The target was a response regulator from Sphingobacteriaceae.

Target sequence: MIDTNIEQQTICVIDDDKIQHFTIEKSIQMQGLTRNMICFENGEEAMTFFSTNTANASLLPDIIFLDINMPVVNGWQFLKQYELIKDQIKKEIKIYVVSSSINDSEIDQANSNIHVSGFLSKPLKPEKLREICTL

Starting nanobody, numbered sequentially along the chain: QVQLQESGGGLVQAGGSLRLSCAASGRTDGIYAMAWFRQTPGKEREFVAAILIEIGDTLYADSVKGRLTISRGNAKNTVSLQMNVLKPDDTAVYYCAAQDLASGGQTYYWGQGTQVTVSS

Co-folded model of the target and the binder:
């Protein structure tokens, strides 16, 4: 059981799939995880938010679940853009790459990126979500 | 694989009602969500409604809240979309979609679609 008196983390979901946003939200609620959640439907909207708020660490998420396959700015393009602003951000942000694909090439690419904390398959299982959110 | 079959589409007067159904068959053990999308000519496919199969929680697009209702059917992996107070703007091909736990490079399985036409 997560103690609701500790600092409340913010989770960010960057995914063009509204059902993925909904599934994660419901999993958080059903497990009693007290988290703020922000969502973006593409990498461009997400990057605009991060680049505009680099100086405001309290507005930025602590954990990002980043879908690879998105329109406009995909997950890999987001990571390249994130690298350009990462040093301006005054907090540690853990980024987990999320994909519906089990592709060794994508897993290797995610694991070789210094900004990526891990690779996860969709749908994000409740136990894995709890594990990540309670680290 | 998972196969989806929609039914219930048709022509209806504005203000009327239709009920769409979708049944999933094949390897359905891992389906955790089912949804309806719609598409009008020249536009991108638009999310309408979704339901999480095991817990029954539902999500709706703002444009359809209060008029359309997704629910689980009596048969396993069957959903319906009750469409009330239909408007000409609801005219579209409606697609059933399913997500399952097994990944394989697919986010959704899709049905063939059923036409809904709302005349003024």
């Amino acid at each position: 059981m997560i103690d609701t008196n500790i600092e409340q983390q913010t989770i960010c979901v960057i995914d063009d799939d509204k059902i993925q946003h909904f599934t994660i939200e419901k999993s958080i609620q059903m497990q009693g995880l007290t988290r703020n959640m922000i969502c973006f439907e593409n990498g461009e909207e997400a990057m605009t938010f991060f680049s505009t708020n680099t100086a405001n660490a309290s507005l930025l998420p602590d954990i990002i679940f980043l879908d690879i396959n998105m329109p406009v700015v995909n997950g890999w393009q987001f990571l390249k853009q994130y690298e350009l602003i990462k040093d301006q951000i005054k907090k540690e942000i853990k980024i987990y790459v999320v994909s519906s694909s089990i592709n060794d090439s994508e897993i290797d690419q995610a694991n070789s990126n210094i900004h990526v904390s891990g690779f996860l398959s969709k749908p994000l299982k409740p136990e894995k979500l709890r594990e990540i959110c309670t680290l | 694989q998972v196969q989806l079959q929609e039914s219930g589409g048709g022509l209806v007067q504005a203000g009327g009602s239709l009920r769409l159904s979708c049944a999933a068959s094949g390897r359905t053990d891992g389906i955790y969500a089912m949804a309806w999308f719609r598409q009008t000519p020249g536009k991108e496919r638009e999310f309408v409604a979704a339901i999480l199969i095991e817990i029954g929680d539902t999500l709706y697009a703002d444009s359809v809240k209060g008029r359309l209702t997704i629910s689980r059917g009596n048969a396993k992996n069957t959903v319906s979309l009750q469409m009330n107070v239909l408007k000409p703007d609801d005219t579209a091909v409606y697609y059933c979609a399913a997500q399952d736990l097994a990944s394989g490079g697919q986010t959704y399985y899709w049905g063939q679609g059923t036409q809904v036409t709302v005349s003024s």

Every structure and binding verdict here was predicted by computation rather than measured.

The first mutant paired Y32F in CDR1 with T107L in CDR3. The binder's Y32 had rested on target P123, while its T107 only grazed target D17 and S100. Predicted engagement of the target intensified greatly, and this mutant became the running best. L107 packed against the target's S100, K122 and P123, F32 lay against the target helix at T23, and binder Q99 gained a hydrogen bond to target Q20. Leucine probably reached nonpolar surface that threonine was too short to cover, although the gain could not be divided between the two mutations.

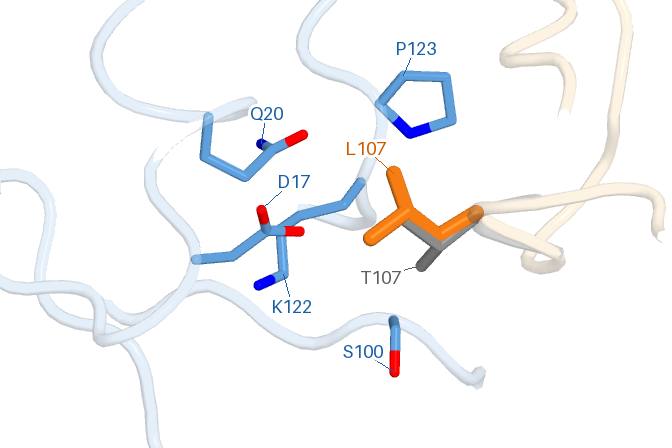
T107L near target D17, Q20, S100, K122 and P123 (blue), with the old side chain (gray) overlaid on the pose of the new one (orange). Here and below, any dashes link polar atoms that lie close in one sampled model; some don't hold up in repeat predictions, and the text doesn't count them.

The second mutant combined A50I and L59Y in CDR2 with L107V. In the running best, A50 touched target I19, L59 lay on target K18 and F22, and L107 covered target S100, K122 and P123. The combination was worth a look, because it severely impaired predicted binding. I50 and Y59 each packed only on target F22, V107 just brushed target S100, and binder Q99 and Y108 lost their hydrogen bonds to the target. Extra bulk in CDR2 may have displaced the helix while the shorter valine loosened CDR3.

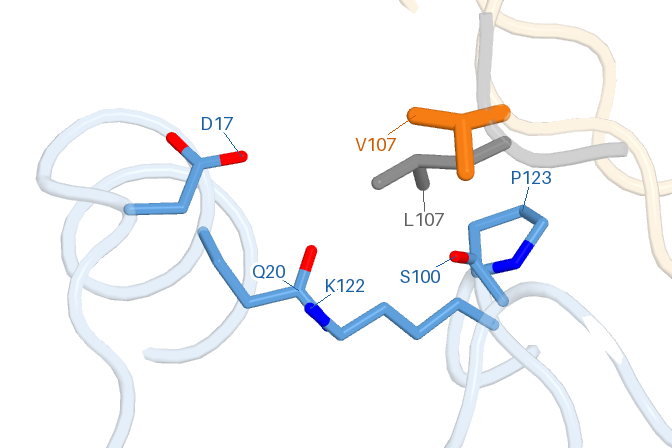
L107V with target D17, Q20, S100, K122 and P123.

Next came A50V with the CDR3 mutation Y108L. Both original residues touched target I19, and Y108 also packed against and hydrogen-bonded to target D17. I'd call this pair a heavy loser for predicted binding. V50 reached target I19 and F22, but L108 found no lasting contact. Leucine has neither tyrosine's ring nor its hydroxyl, a plausible source of the loss, though valine may have contributed.

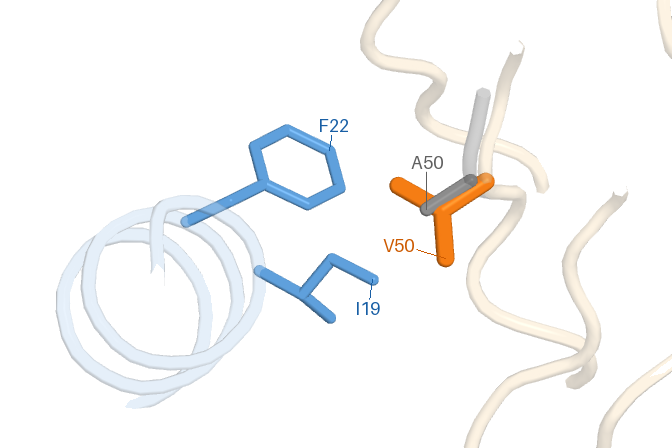
A50V beside target I19 and F22.

L52F changed a single CDR2 residue that sat against target F22 and K26. With it swapped in, the nanobody was predicted to bind much like the running best, so leucine stayed. The ring kept both partners and added target T23, S27 and M30. Other contacts formed elsewhere, while binder L101 lost target P123. The site apparently had room for an aromatic side chain, but a wider footprint brought no clear benefit.

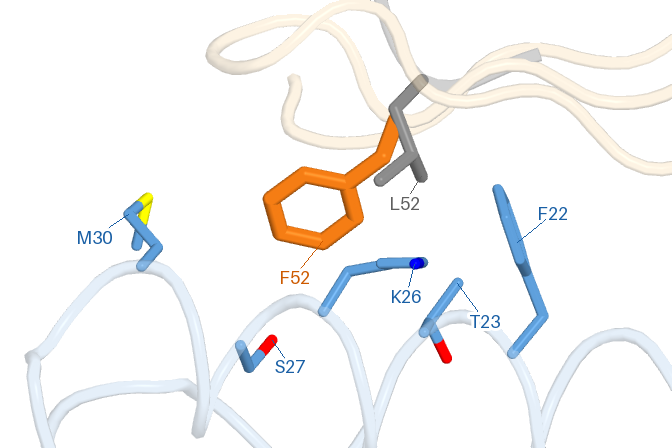
L52F among target F22, T23, K26, S27 and M30.

Another mutant joined A35L in CDR1 to L107F. A35 had scarcely reached target I19, whereas L107 fitted against target S100, K122 and P123. On a quick pass, the pair seemed to hurt predicted binding badly. L35 now packed on target I19, but binder A50 lost that contact. F107 kept target K122 and P123 without S100, and binder Y108 lost its hydrogen bond to target D17. Either larger side chain could have crowded its neighbours out of place.

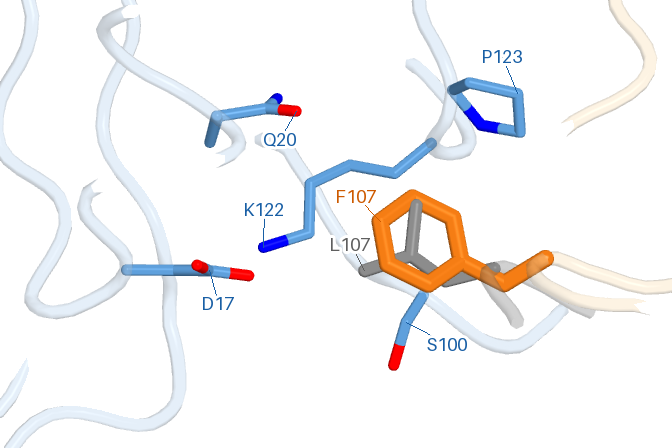
L107F with target D17, Q20, S100, K122 and P123.

Q99E and L107N altered two CDR3 residues, the glutamine that hydrogen-bonded to target Q20 and the leucine on target S100, K122 and P123. Modelled engagement of the target waned sharply. E99 only skimmed target Q20, T23 and P123, and N107 hardly met target K122. Glutamate cannot donate a side-chain hydrogen bond as glutamine can, and asparagine is a polar substitute for leucine, so both changes may have mattered.

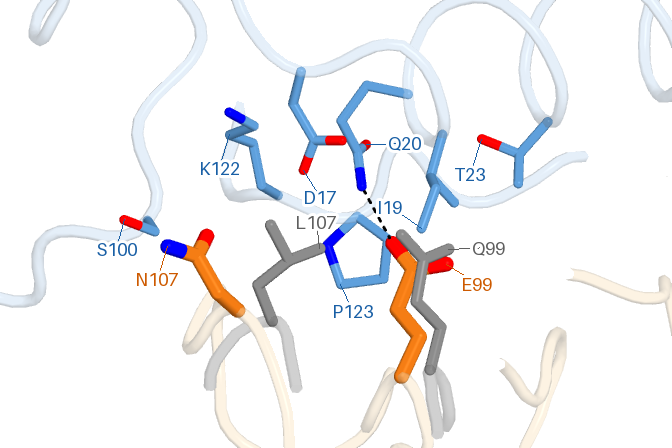
L107N and Q99E with target D17, I19, Q20, T23, S100, K122 and P123.

D57S in CDR2 came with L107I. D57 had packed on target F22 and K26 and formed a salt bridge with that lysine, while L107 lay on the target patch around P123. This mutant deserved a look, because it greatly impaired computed binding. The pose shifted, S57 kept the packing without the salt bridge, and I107 held no stable contact. The missing charge could have been responsible, as could isoleucine's branching close to the backbone.

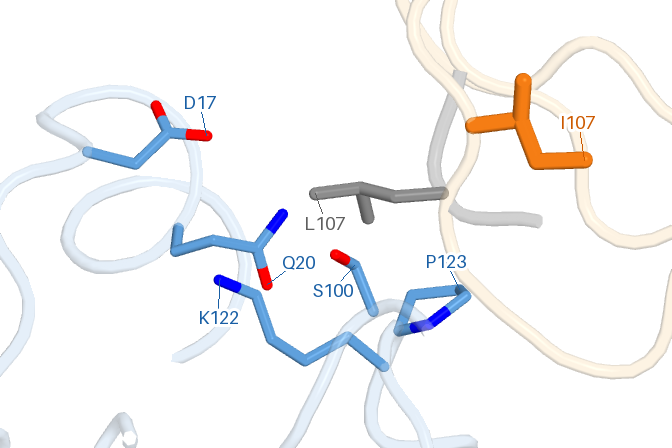
L107I with target D17, Q20, S100, K122 and P123.

The next mutant carried L52D and I55Y in CDR2 and D100W in CDR3. L52 had touched target F22 and K26, I55 had touched target M30, and D100 lay at the fringe of target P123. I'd call the trio a loser for predicted binding, by a wide margin. No reliable pose emerged, so there were no new contacts to interpret. Placing a carboxylate against target F22 was a plausible cost, but so was either bulky aromatic.

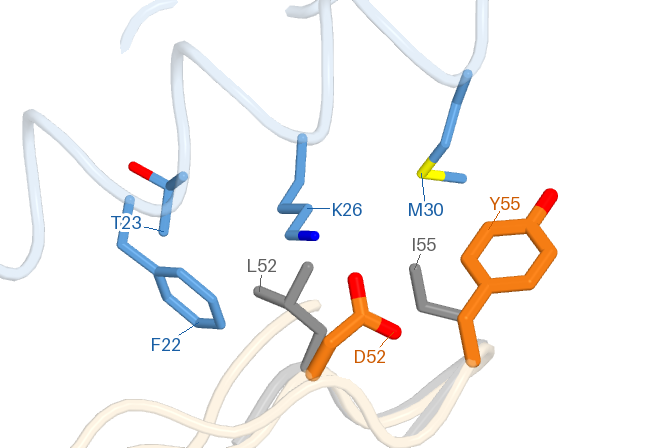
L52D and I55Y laid onto the earlier design's pose, with target F22, T23, K26 and M30.

L107V was then tried alone, shortening the side chain that spanned target S100, K122 and P123. With valine swapped in, the nanobody ended up a far weaker predicted binder. V107 made no persistent contact with the target. This isolated the position and showed that being hydrophobic was not enough. Together with the earlier substitutions, it suggested that the patch needed leucine's particular reach and shape.

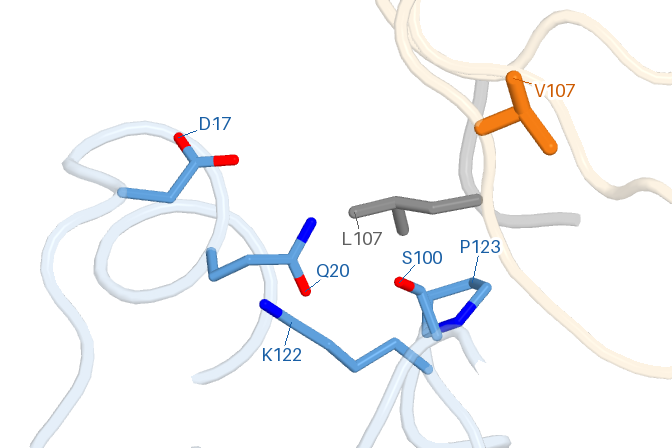
The single mutation L107V with target D17, Q20, S100, K122 and P123.

L59M replaced the CDR2 leucine lying on target K18 and F22. At a glance, it seemed to hurt predicted binding, plainly though not drastically. Methionine retained both partners and added target I19, so the contacts did not explain the decline. One possibility was the cost of ordering a more flexible side chain.

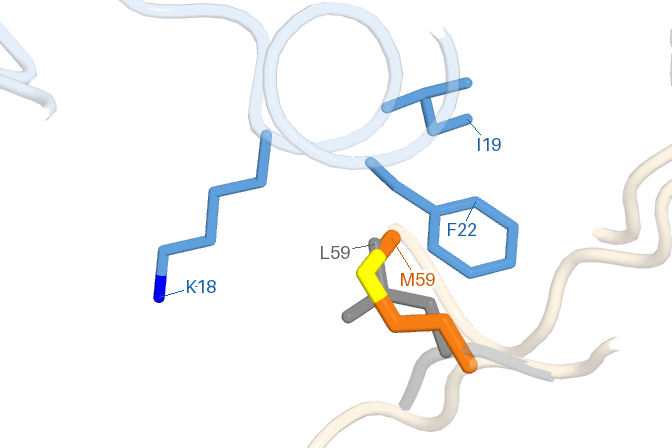
L59M beside target K18, I19 and F22.

F32A and Q99D shortened two binder residues facing the target helix, where F32 had leaned on target T23 and Q99 had hydrogen-bonded to target Q20. Predicted engagement waned steeply, and the complex could not be modelled with confidence. Removing the ring and trading an amide for a shorter acid may have taken away two neighbouring supports, but their separate effects were unknown.

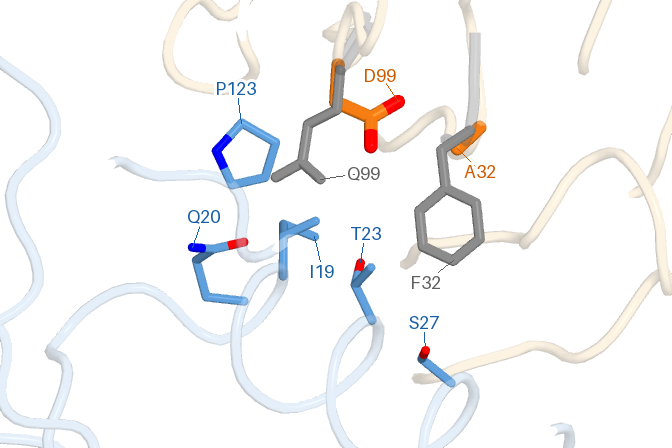
Q99D and F32A with target I19, Q20, T23, S27 and P123.

G105D gave a side chain to a CDR3 glycine that lightly touched target S100, S101 and I102. It was worth a look, because it improved predicted binding, and it joined Y32F and T107L in the running best. D105 itself made no steady contact. Instead, binder F32 gained packing on target K26 and S27, and binder Q99 gained a hydrogen bond to target T23. The benefit was probably indirect, perhaps because replacing glycine restricted the loop to more suitable shapes.

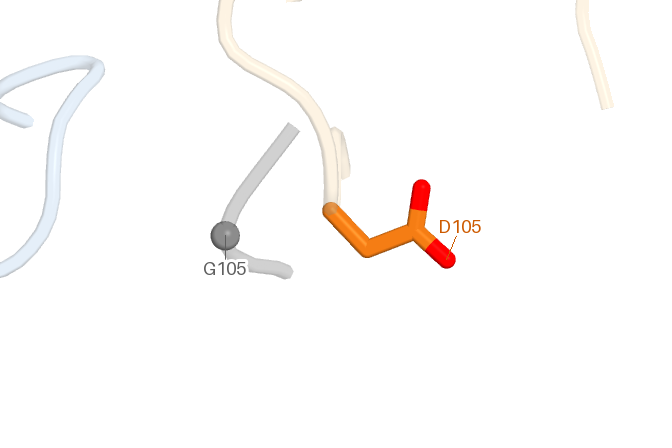
G105D with the old binder laid onto the new pose and no target residue near enough to draw.

On that background, Y108L alone removed the tyrosine that hydrogen-bonded to target D17 and packed on target I19. I'd call it a major loser for modelled binding. The mutant had no trustworthy pose. Tyrosine probably served as an anchor by satisfying an acidic and a hydrophobic neighbour at once, although this mutation could not distinguish the value of the hydroxyl from that of the ring.

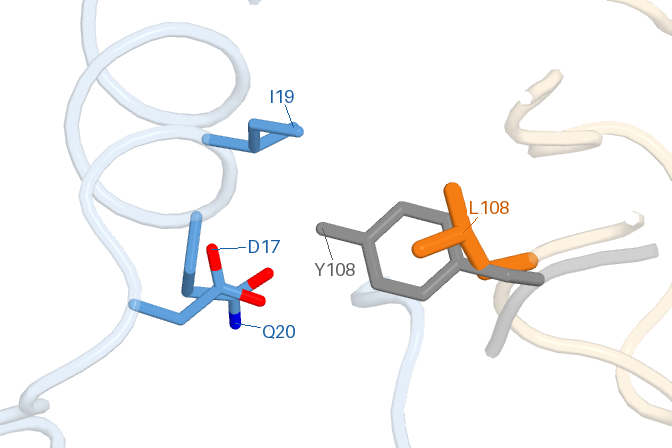
Y108L near target D17, I19 and Q20.

I55E, Q99R and L107D each introduced a charge. I55 had rested on target M30, Q99 had hydrogen-bonded to target Q20 and T23 while touching P123, and L107 had covered target S100, K122 and P123. Swapping them in left a much weaker predicted binder, whose placement on the target was uncertain. Burying charges where neutral side chains had fitted was probably costly, but no single mutation could be blamed.

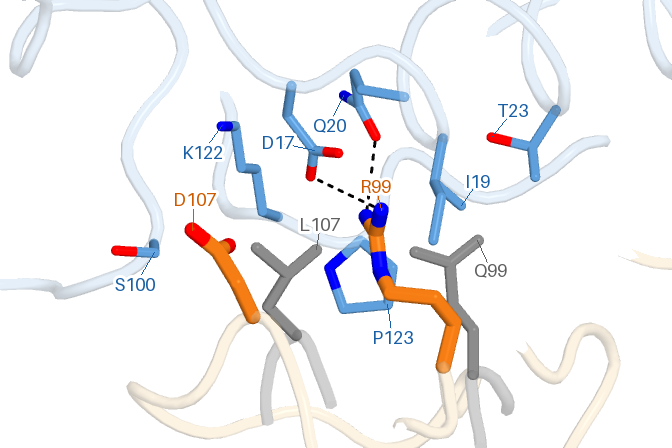
Q99R and L107D with target D17, I19, Q20, T23, S100, K122 and P123.

I53L in CDR2 arrived with D100S and L101Y in CDR3. I53 had no regular partner, D100 grazed target P123 and K125, and L101 packed on target P123 and P126. On a quick pass, the set seemed to help predicted binding, and all three entered the running best. Binder L53 still had no partner and binder S100 remained marginal, but Y101 spanned target P123, K125 and P126. Binder Y108 added packing on target D17, while binder F32 gained target P123 and gave up K26, S27 and M30. Aromatic rings pack well against proline and the carbon chain of lysine, which offered a plausible explanation, though L101Y was never isolated.

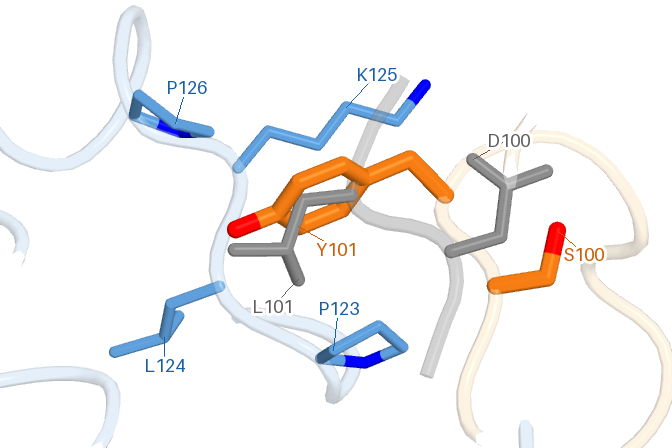
L101Y and D100S beside target P123, L124, K125 and P126.

T58S, S100T and Y101R were then made together. The binder's T58 and S100 had only brushed target F22 and P123, respectively, whereas its Y101 lay across target P123, K125 and P126. Computed engagement of the target waned greatly. S58 and T100 stayed peripheral, and R101 held only target P123, although binder I55 picked up target K26. Lost ring packing and a positive charge near target K125 could account for the drop, but the two subtler mutations could not be ruled out.

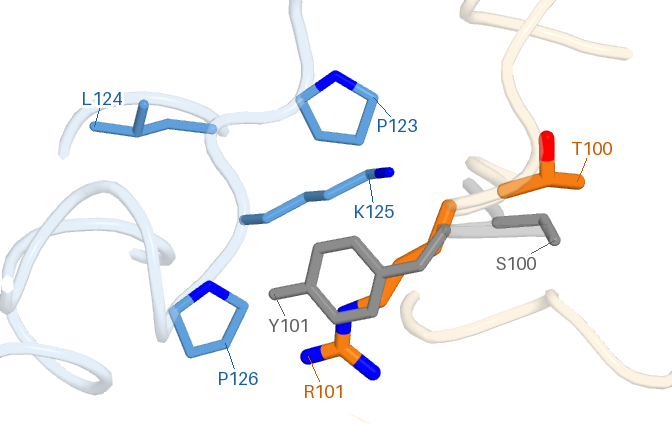
Y101R and S100T beside target P123, L124, K125 and P126.

The best design overall carried Y32F, I53L, D100S, L101Y, G105D and T107L. It had a confidently modelled interface and was predicted to bind far better than the starting nanobody.

Final sequence: QVQLQESGGGLVQAGGSLRLSCAASGRTDGIFAMAWFRQTPGKEREFVAAILLEIGDTLYADSVKGRLTISRGNAKNTVSLQMNVLKPDDTAVYYCAAQSYASGDQLYYWGQGTQVTVSS

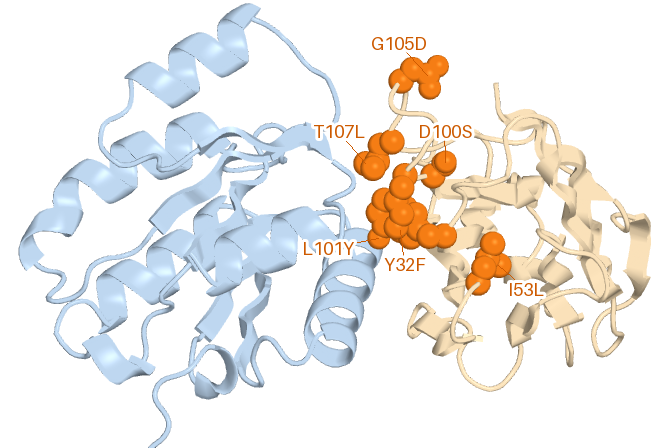
The whole final complex, with the target pale blue, the binder pale orange and the side chains changed from the start as orange spheres.

The predictions favored a binder that covered two neighbouring target surfaces, the helix from K18 to M30 and the stretch from K122 to P126. Along the helix, binder F37, F47 and a small A50 surrounded target I19. Binder leucines 52 and 59 flanked target F22, and binder I55 met target M30. Phenylalanine was tolerated at binder position 52 without benefit, while methionine at 59 was disfavored. Polar partners complemented this packing: an acid at binder 57 for target K26, a neutral amide at binder 99 near target Q20 and, best supported, a tyrosine at binder 108 for target D17 and I19.

On the second surface, the predictions favored leucine at binder 107 against target S100, K122 and P123. With less certainty, they favored tyrosine at binder 101 across the target's prolines and phenylalanine at binder 32 between target T23 and P123. Aspartate was preferred to glycine at binder 105 despite having no direct partner. The clearest things to avoid were shortening L107 to valine and trading Y108 for leucine. Combined mutations also argued against adding bulk at binder positions 35 and 50 near target I19, and against new charges at binder positions 52, 55, 99, 101 and 107.